Q: What is the target here, and what does the starting binder look like?
A: The target is a bacterial acylphosphatase, or one domain of it, from a family of small enzymes that cleave acyl phosphates. The binder is an antibody Fv, with a heavy chain (HC) and a light chain (LC), each numbered sequentially along the sequence shown. The structures and outcomes discussed here all come from computation, not from laboratory measurement.
Target sequence: MKHLNIKIHGFVQGVNFRFFVEQKALELGIKGFVRNEPDGTVYVEAEAPEEMLNKFVEFCKRGPSFARIEKTEISGGKIENFNTFEILA
Starting HC and LC: VH: EVQLVESGGGLVQPGGSLRLSCAASGFTSIFYEIHWVRQAPGKGLEWVASINPLIGVKYYADSVKGRFTISADTSKNTAYLQMNSLRAEDTAVYYCARIDLNSVGGHALQYWGQGTLVTVSS VL: DIQMTQSPSSLSASVGDRVTITCRASQSIGDYLAWYQQKPGKAPKLLIYSASSLQSGVPSRFSGSRSGTDFTLTISSLQPEDFATYYCQQNFIGPLTFGQGTKVEIK

The predicted pose of the binder on its target:
């Protein structure tokens, strides 16, 4: 069980990107959340076994074609024991 | 086996309409895009439109905006291109192509159908 | 829109020749570039994705590279089945755009 903080830069807000991320998280059993940030980035915290987190991270780096992902910053974090995966406002 | 099959091409008069279909088989992921790419006789490839059916986002080339509408019926694994107000310059072979967003392909068009010919002529 | 300027428009080569085709993007696209091969009467076939990664089932004589906004497709030793038209395509941002194509003909 690991915790990752993921910050996604680019043209990623207003293109239903959070819903895209949520659907993959549900498929992989990822717990955590995704939200839009005031600086135009999308921020994700994700908890799962390392294998599933690796798949999730690679998926988020690629994104859909219309989301222009320029940079993805990833760091480890403390386990928070999320029970769900949610879109936060 | 994965397969894309286009249909609905034919001869139509200027100002007319056609609907193209792209039927997919052998695909299992909900994370994909369908793109239409056309090629006029003796010419290069031109991107026309795309849809991501999961999130409902659509894009169009400027040359077809307002005349063409892309859509998808995920229950039938089929995408459509409704072409209205057709012009002679729309004459082309129309390919559907698919991006598998689960692969590491960098948004490349990994799968292509055989194409369907649209001829717009008096 | 991002313009893709492909050169040459055509070339003649013999079996065994090293062939180089270039594509220049009008702005930075990172590695979001693909190369396709198209034979007469057939759909395009993906050769290279992410500028330099070889698609599964594509012979190793094909390779791709990037220097800034300049991209190169190389065929190290041309084979008879390689006579075709080649297209680059940027897939960084919409609208997606293709180069004009390069027709490779037998000399």
């Amino acid at each position: 069980m690991k915790h990752l903080n993921i910050k996604i830069h680019g043209f990623v807000q207003g293109v239903n990107f959070r819903f895209f991320v949520e659907q993959k998280a549900l498929e992989l059993g990822i717990k955590g959340f995704v939200r839009n940030e005031p600086d135009g980035t999308v921020y994700v915290e994700a908890e799962a076994p390392e294998e599933m987190l690796n798949k999730f991270v690679e998926f988020c780096k690629r994104g859909p074609s219309f989301a222009r992902i320029e940079k993805t910053e990833i760091s480890g974090g403390k386990i928070e024991n999320f029970n769900t995966f949610e879109i936060l406002a | 086996e994965v397969q894309l099959v286009e249909s609905g091409g034919g001869l139509v008069q200027p100002g007319g309409s056609l609907r193209l279909s792209c039927a997919a088989s052998g695909f299992t992921s909900i994370f994909y895009e369908i793109h239409w790419v056309r090629q006029a006789p003796g010419k290069g490839l031109e991107w026309v439109a795309s849809i991501n059916p999961l999130i409902g986002v659509k894009y169009y080339a400027d040359s077809v905006k307002g005349r063409f509408t892309i859509s998808a019926d995920t229950s039938k694994n089929t995408a459509y291109l409704q072409m209205n107000s057709l012009r002679a310059e729309d004459t082309a072979v129309y390919y559907c192509a698919r991006i598998d967003l689960n692969s590491v392909g960098g948004h490349a068009l990994q799968y292509w159908g055989q194409g369907t010919l649209v001829t717009v002529s008096s | 829109d991002i313009q893709m300027t492909q050169s040459p428009s055509s070339l003649s080569a013999s079996v065994g020749d090293r062939v180089t085709i270039t594509c220049r993007a009008s702005q930075s696209i990172g590695d979001y570039l693909a190369w396709y091969q198209q034979k007469p009467g057939k759909a395009p076939k993906l050769l290279i994705y992410s500028a330099s990664s070889l698609q599964s089932g594509v012979p190793s004589r094909f390779s791709g590279s990037r220097s800034g906004t300049d991209f190169t497709l190389t065929i190290s030793s041309l084979q008879p089945e390689d006579f075709a038209t080649y297209y680059c395509q940027q897939n960084f941002i919409g609208p997606l755009t293709f180069g004009q194509g390069t027709k490779v003909e037998i000399k």

Q: Which part of the target does the antibody face?
A: Mostly helical surface and nearby loops. Target F19, F20, F59 and F66 offer greasy aromatic patches, K24, K61, R62 and R68 bring positive charge, and S65 and the exposed backbone around R62 and G63 offer hydrogen bonds. In the starting model, HC does most of the work, and LC I93 rests against R68.

Q: Start with LC G30R. G30 is in CDR-L1 and has no steady target contact. Does binding to the target get worse or better with this mutation?
A: Worse, most likely, and by a wide margin. The model no longer settles on a reliable placement for the antibody. The contacts don't explain why, since G30 wasn't holding anything.

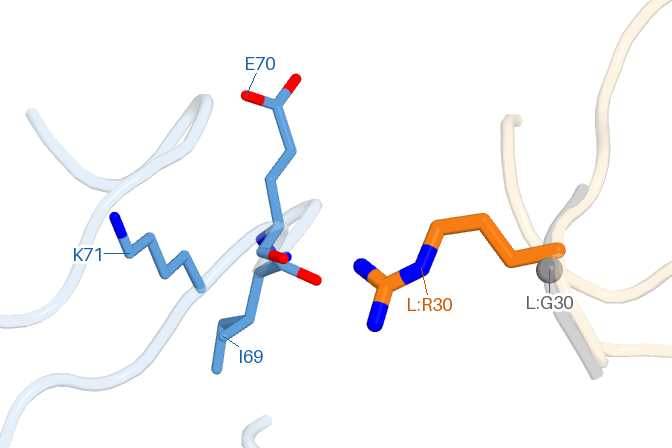
LC G30R laid onto the earlier pose, near target I69, E70 and K71; the old side chain is gray, the new one orange and the target's residues blue. The close-ups each come from a single predicted structure, whose polar contacts are dashed; a bond that most other predictions lack is treated as absent in the text.

Q: Next is HC V57A. V57, in CDR-H2, makes only slight contact with target V15. Would this be a stronger or a weaker candidate?
A: Stronger, according to the prediction. A57 has no steady target contact of its own, so the contacts don't account for the gain. V57A joins the parent sequence.

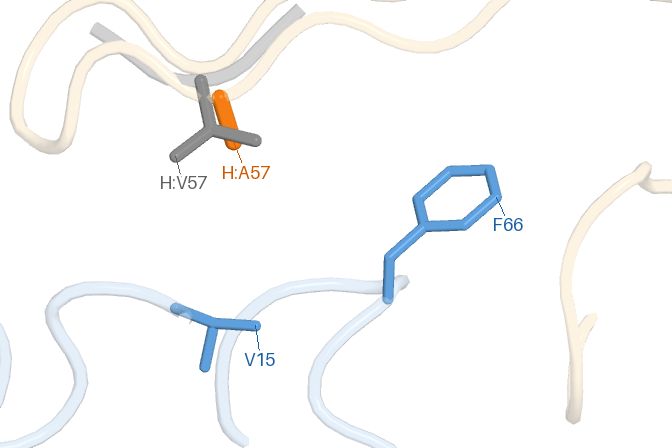
HC V57A, with target V15 and F66.

Q: HC L54 in CDR-H2 lies against target F19 and Q23. What does L54E do to predicted affinity?
A: Reduces it, severely. No dependable binding pose remains. A likely reason is that glutamate puts a negative charge where a greasy side chain had met a phenylalanine.

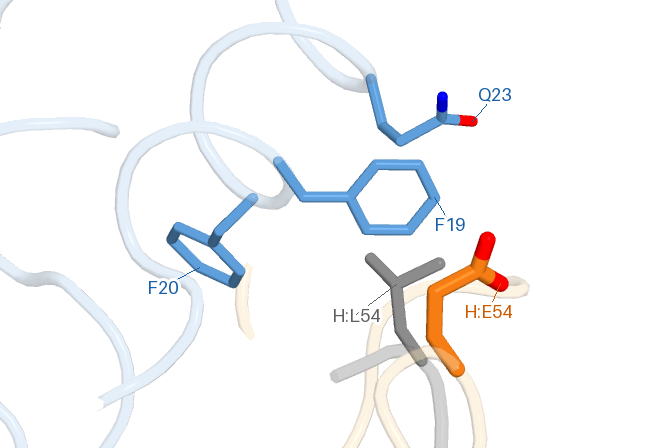
HC L54E laid onto the earlier pose, near target F19, F20 and Q23.

Q: LC G94 in CDR-L3 just grazes target F66. Is the G94I variant predicted to bind more tightly than the parent sequence?
A: No, much less tightly. The predicted pose becomes unreliable. Isoleucine is far bulkier than glycine, and there may be no room for it here.

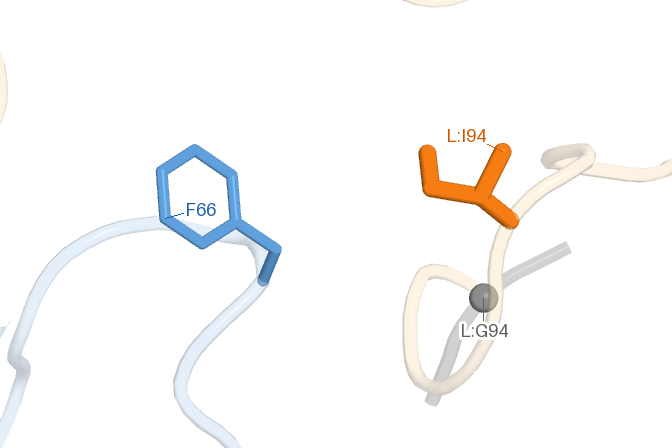
LC G94I, with target F66.

Q: Now two mutations together: HC I55N and HC H107K. I55, in CDR-H2, lies against target N16, F20 and P64 and has a backbone hydrogen bond to N16. H107, in CDR-H3, touches S65, and its side chain hydrogen-bonds to the backbone of R62 and G63. Does binding get worse or better?
A: Worse, most likely, and by a lot, with no trustworthy pose. One change swaps a greasy side chain for a polar one, and the other brings a positive charge close to R62. Either could plausibly hurt, but the pair can't show which does.

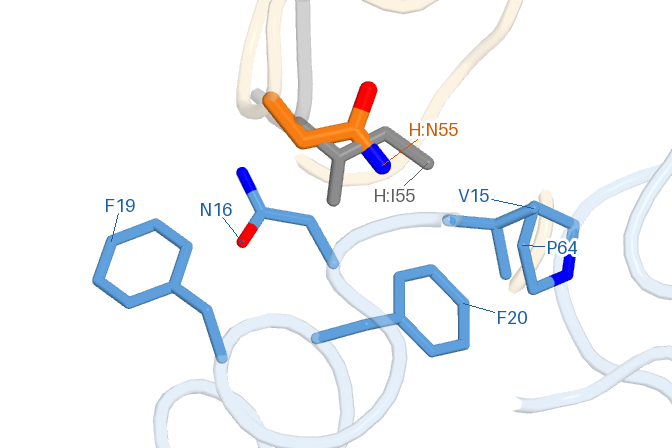
HC I55N laid onto the earlier pose, near target V15, N16, F19, F20 and P64.

Q: LC F92 in CDR-L3 sits against target R68. Would F92Y make a stronger or a weaker candidate?
A: Stronger, it seems from the model. Y92 stays against R68. The ring is kept and a hydroxyl is added, which may suit the polar, charged surroundings better. F92Y joins V57A in the parent sequence.

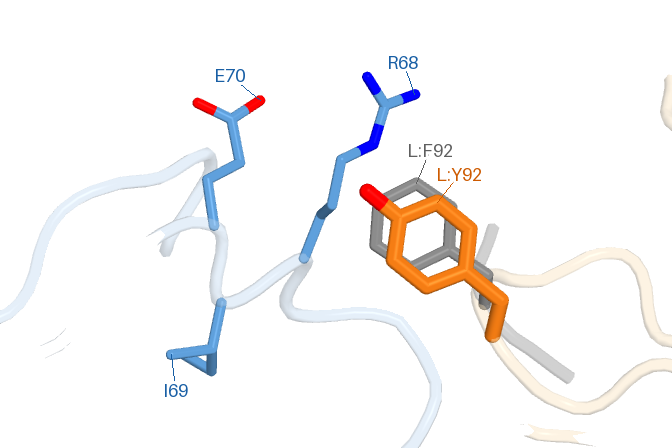
LC F92Y, with target R68, I69 and E70.

Q: Back to HC H107, this time as H107F alone. In the parent sequence it touches target P64 and S65 and hydrogen-bonds through its side chain to the backbone of R62 and G63. What happens to predicted affinity?
A: The mutation reduces it. F107 still lies against G63, P64 and S65, but the hydrogen bonds are gone. Phenylalanine's side chain can't form them, which probably matters more than the contact it keeps.

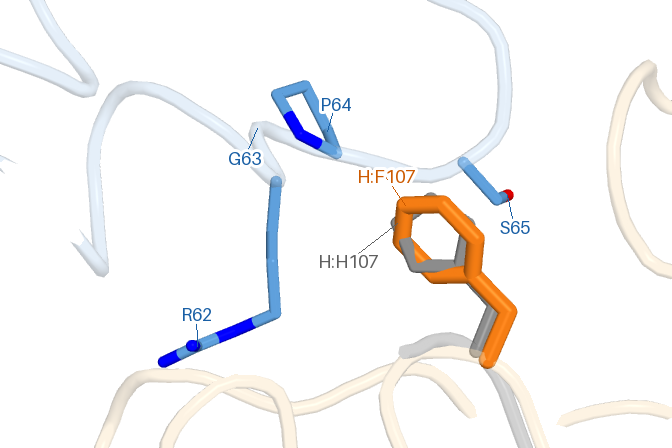
HC H107F, with target R62, G63, P64 and S65.

Q: HC Y59 in CDR-H2 rests on target F66. Does the Y59S variant bind more tightly than the parent sequence?
A: No, far less tightly, by prediction. S59 still touches F66, and HC N52 and A57 now reach it too, but HC W47 loses F66 and H107 loses P64. Serine is probably too small to replace the tyrosine ring.

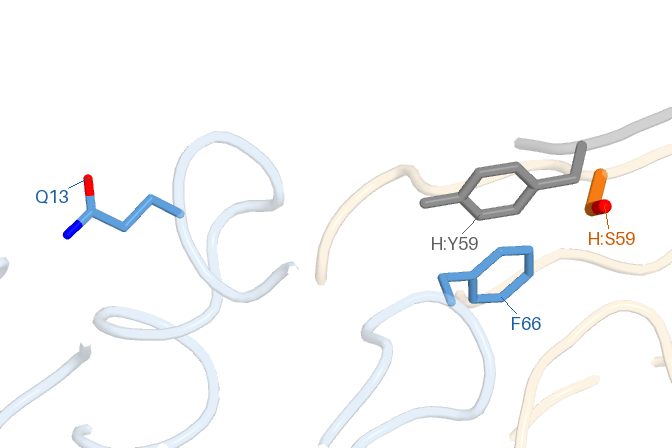
HC Y59S, with target Q13 and F66.

Q: HC L54 again, still against target F19 and Q23, but now as L54F. Does binding get worse or better?
A: Worse, most likely. F54 touches F20 and Q23 instead, while HC L101 loses its own contact with F20. The larger ring may be crowding its neighbor, so being greasy isn't enough at this position.

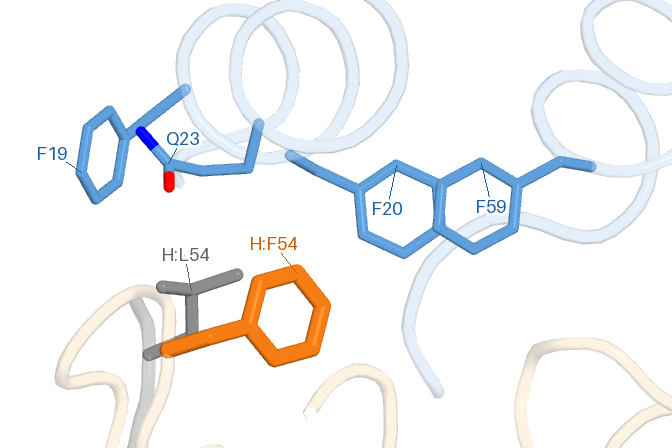
HC L54F, with target F19, F20, Q23 and F59.

Q: Another pair: HC S103D and LC G30R. S103, in CDR-H3, has a backbone hydrogen bond to target R62, and G30 has no steady contact. Is this a stronger or a weaker candidate?
A: Stronger, the model suggests. D103 keeps the backbone hydrogen bond, and the side chain of R30 now hydrogen-bonds to the backbone of I69. HC L101 gains P64, while HC F31 loses E27 and H107 loses P64. Aspartate's negative charge may suit the positive surface near R62, but nothing here separates the two mutations. G30R alone did badly in the original design, which also lacked V57A and F92Y. Both new mutations enter the parent sequence.

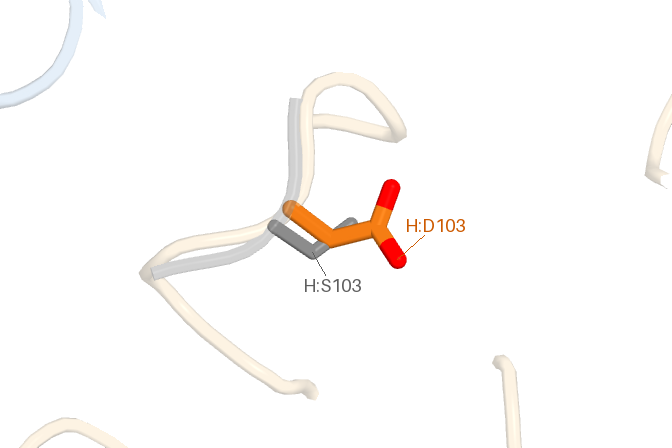
HC S103D, with no target residue close enough to be drawn.

Q: HC N102 in CDR-H3 hydrogen-bonds to target K24 and has a backbone hydrogen bond to R62. What does N102D do to predicted affinity?
A: Leaves it about the same. D102 forms a salt bridge with K24 and keeps the backbone bond, but its negative charge also lies near E27, so attraction and repulsion may roughly cancel. HC F31 gains F20 and LC L96 gains F66. The parent sequence keeps N102.

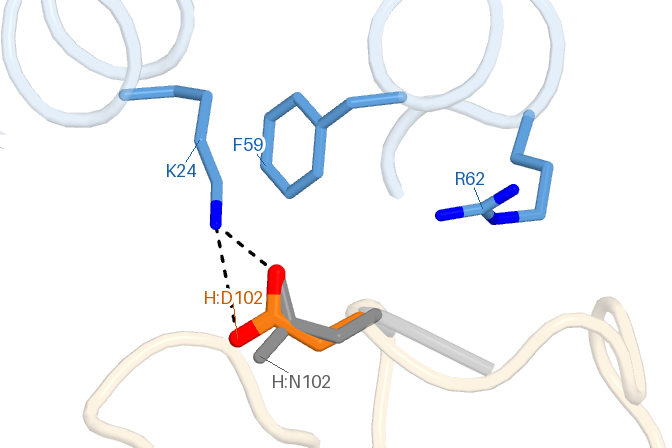
HC N102D, with target K24, F59 and R62.

Q: Then HC N52F with HC G106I. N52, in CDR-H2, lightly touches target F20, P64 and F66, and G106, in CDR-H3, lightly touches R62. Does the double variant bind more tightly than the parent sequence?
A: No, much less tightly, by prediction. F52 lies against P64 and F66, and LC N91 gains a hydrogen bond to S65. However, HC I55 loses P64, and N102 and D103 both lose their backbone bonds to R62. Added bulk may be disturbing the loops, though the pair doesn't show which mutation is responsible.

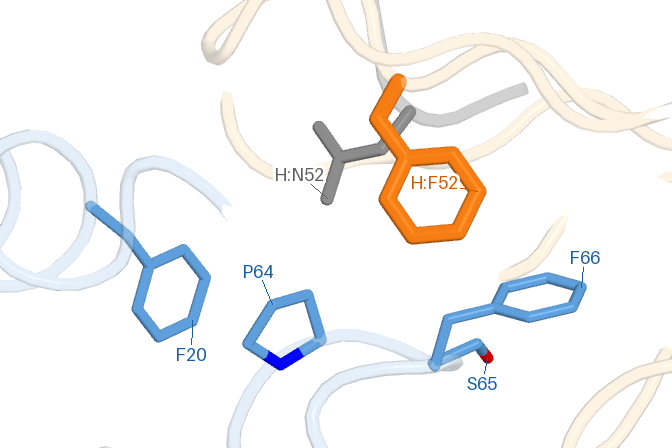
HC N52F, with target F20, P64, S65 and F66.

Q: HC K58T and LC Y32G come together too. K58 has no steady contact, while Y32, in CDR-L1, brushes target K61 and I69. Does binding get worse or better?
A: Worse, most likely. Neither new residue has a steady contact, and LC R30 loses its hydrogen bond to I69. Losing the Y32 ring may be part of the reason, but K58T can't be ruled out.

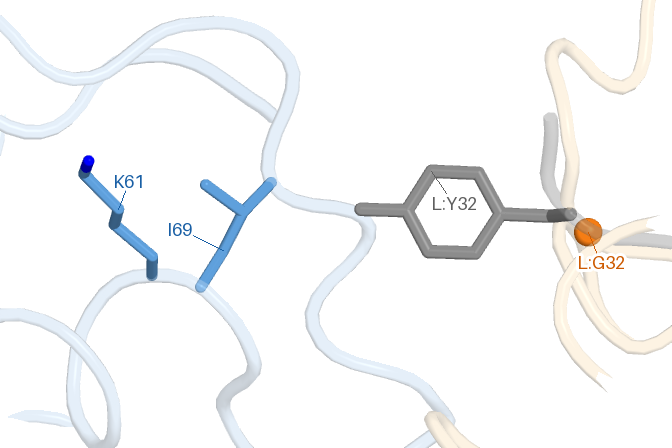
LC Y32G, with target K61 and I69.

Q: What about HC N52F by itself, where N52 lightly touches target F20, P64 and F66? Stronger or weaker?
A: Weaker, it seems from the prediction. F52 sits firmly on F20 and P64, and HC F31, H107 and LC L96 gain contacts with E27, P64 and F66 respectively. Yet HC I55 loses P64 and L101 loses F20. The large ring probably displaces greasy neighbors that already fit.

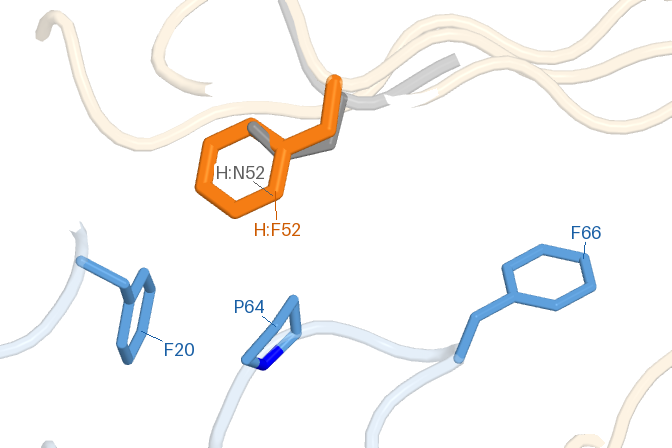
HC N52F, with target F20, P64 and F66.

Q: And HC G106I by itself, where G106 only brushes target R62? What does it do to predicted affinity?
A: Reduces it. I106 gains a backbone hydrogen bond to R62, HC V104 reaches E58 and R62, and H107 touches R62. In exchange, N102 and D103 lose their backbone bonds to R62, and L101 loses P64. The bulkier side chain may be shifting the loop.

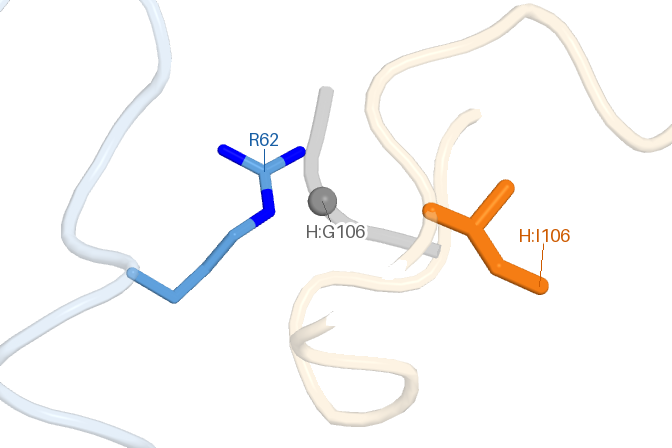
HC G106I, with target R62.

Q: HC Y59 returns as Y59F, and it still rests on target F66. Does this variant bind more tightly than the parent sequence?
A: No, less tightly, according to the model. F59 stays on F66 and HC F31 gains E27, but L101 loses P64. Only the hydroxyl has been removed, so that polar group probably contributes something.

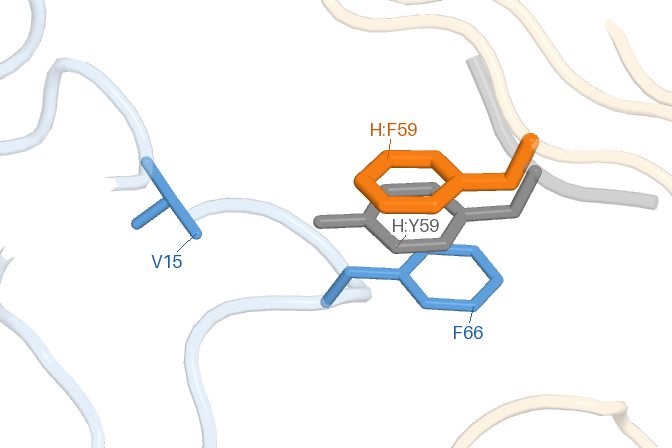
HC Y59F, with target V15 and F66.

Q: HC E33 in CDR-H1 touches target S65 and hydrogen-bonds to both its side chain and its backbone. With E33P, does binding get worse or better?
A: Worse, most likely, and by a large margin, with no reliable pose left. Proline's side chain can't make those hydrogen bonds, which is the probable reason.

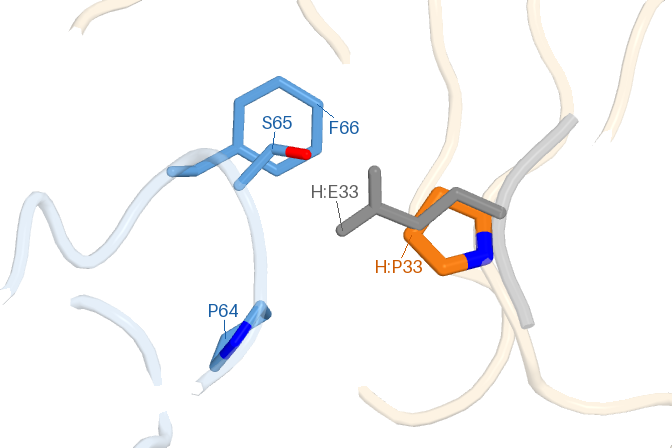
HC E33P laid onto the earlier pose, near target P64, S65 and F66.

Q: Which design is the overall best, then?
A: The parent sequence as it now stands, with HC V57A and S103D and LC G30R and F92Y. It is predicted to bind far better than the starting design, with moderate confidence in the modelled interface.
Best HC and LC: VH: EVQLVESGGGLVQPGGSLRLSCAASGFTSIFYEIHWVRQAPGKGLEWVASINPLIGAKYYADSVKGRFTISADTSKNTAYLQMNSLRAEDTAVYYCARIDLNDVGGHALQYWGQGTLVTVSS VL: DIQMTQSPSSLSASVGDRVTITCRASQSIRDYLAWYQQKPGKAPKLLIYSASSLQSGVPSRFSGSRSGTDFTLTISSLQPEDFATYYCQQNYIGPLTFGQGTKVEIK

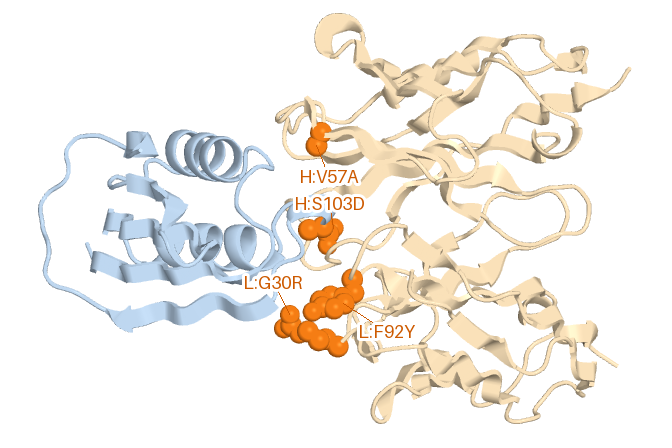
The whole final complex, with the target pale blue, the binder pale orange and the side chains that differ from the start shown as orange spheres.

Q: What does this target want from a binder?
A: The predictions favor a heavy chain that matches each patch closely. At HC 33, they favor glutamate, which can hydrogen-bond to target S65. At HC 54, leucine suits the surface by F19 and Q23, while a charge is much worse and a larger ring is also worse. HC 59 wants tyrosine against F66, with both its ring and its hydroxyl. HC 107 wants histidine, which hydrogen-bonds to the backbone of R62 and G63. HC 102 accepts asparagine or aspartate facing K24.

Q: And what should be avoided?
A: Bulk in tight places: phenylalanine at HC 52 and isoleucine at HC 106 or LC 94 are all predicted to hurt. Small alanine at HC 57 and tyrosine at LC 92, beside R68, are favored. Some lessons stay tentative. HC D103 and LC R30 helped only as a pair, and HC I55, HC K58 and LC Y32 were changed only alongside other residues, so their separate roles remain open.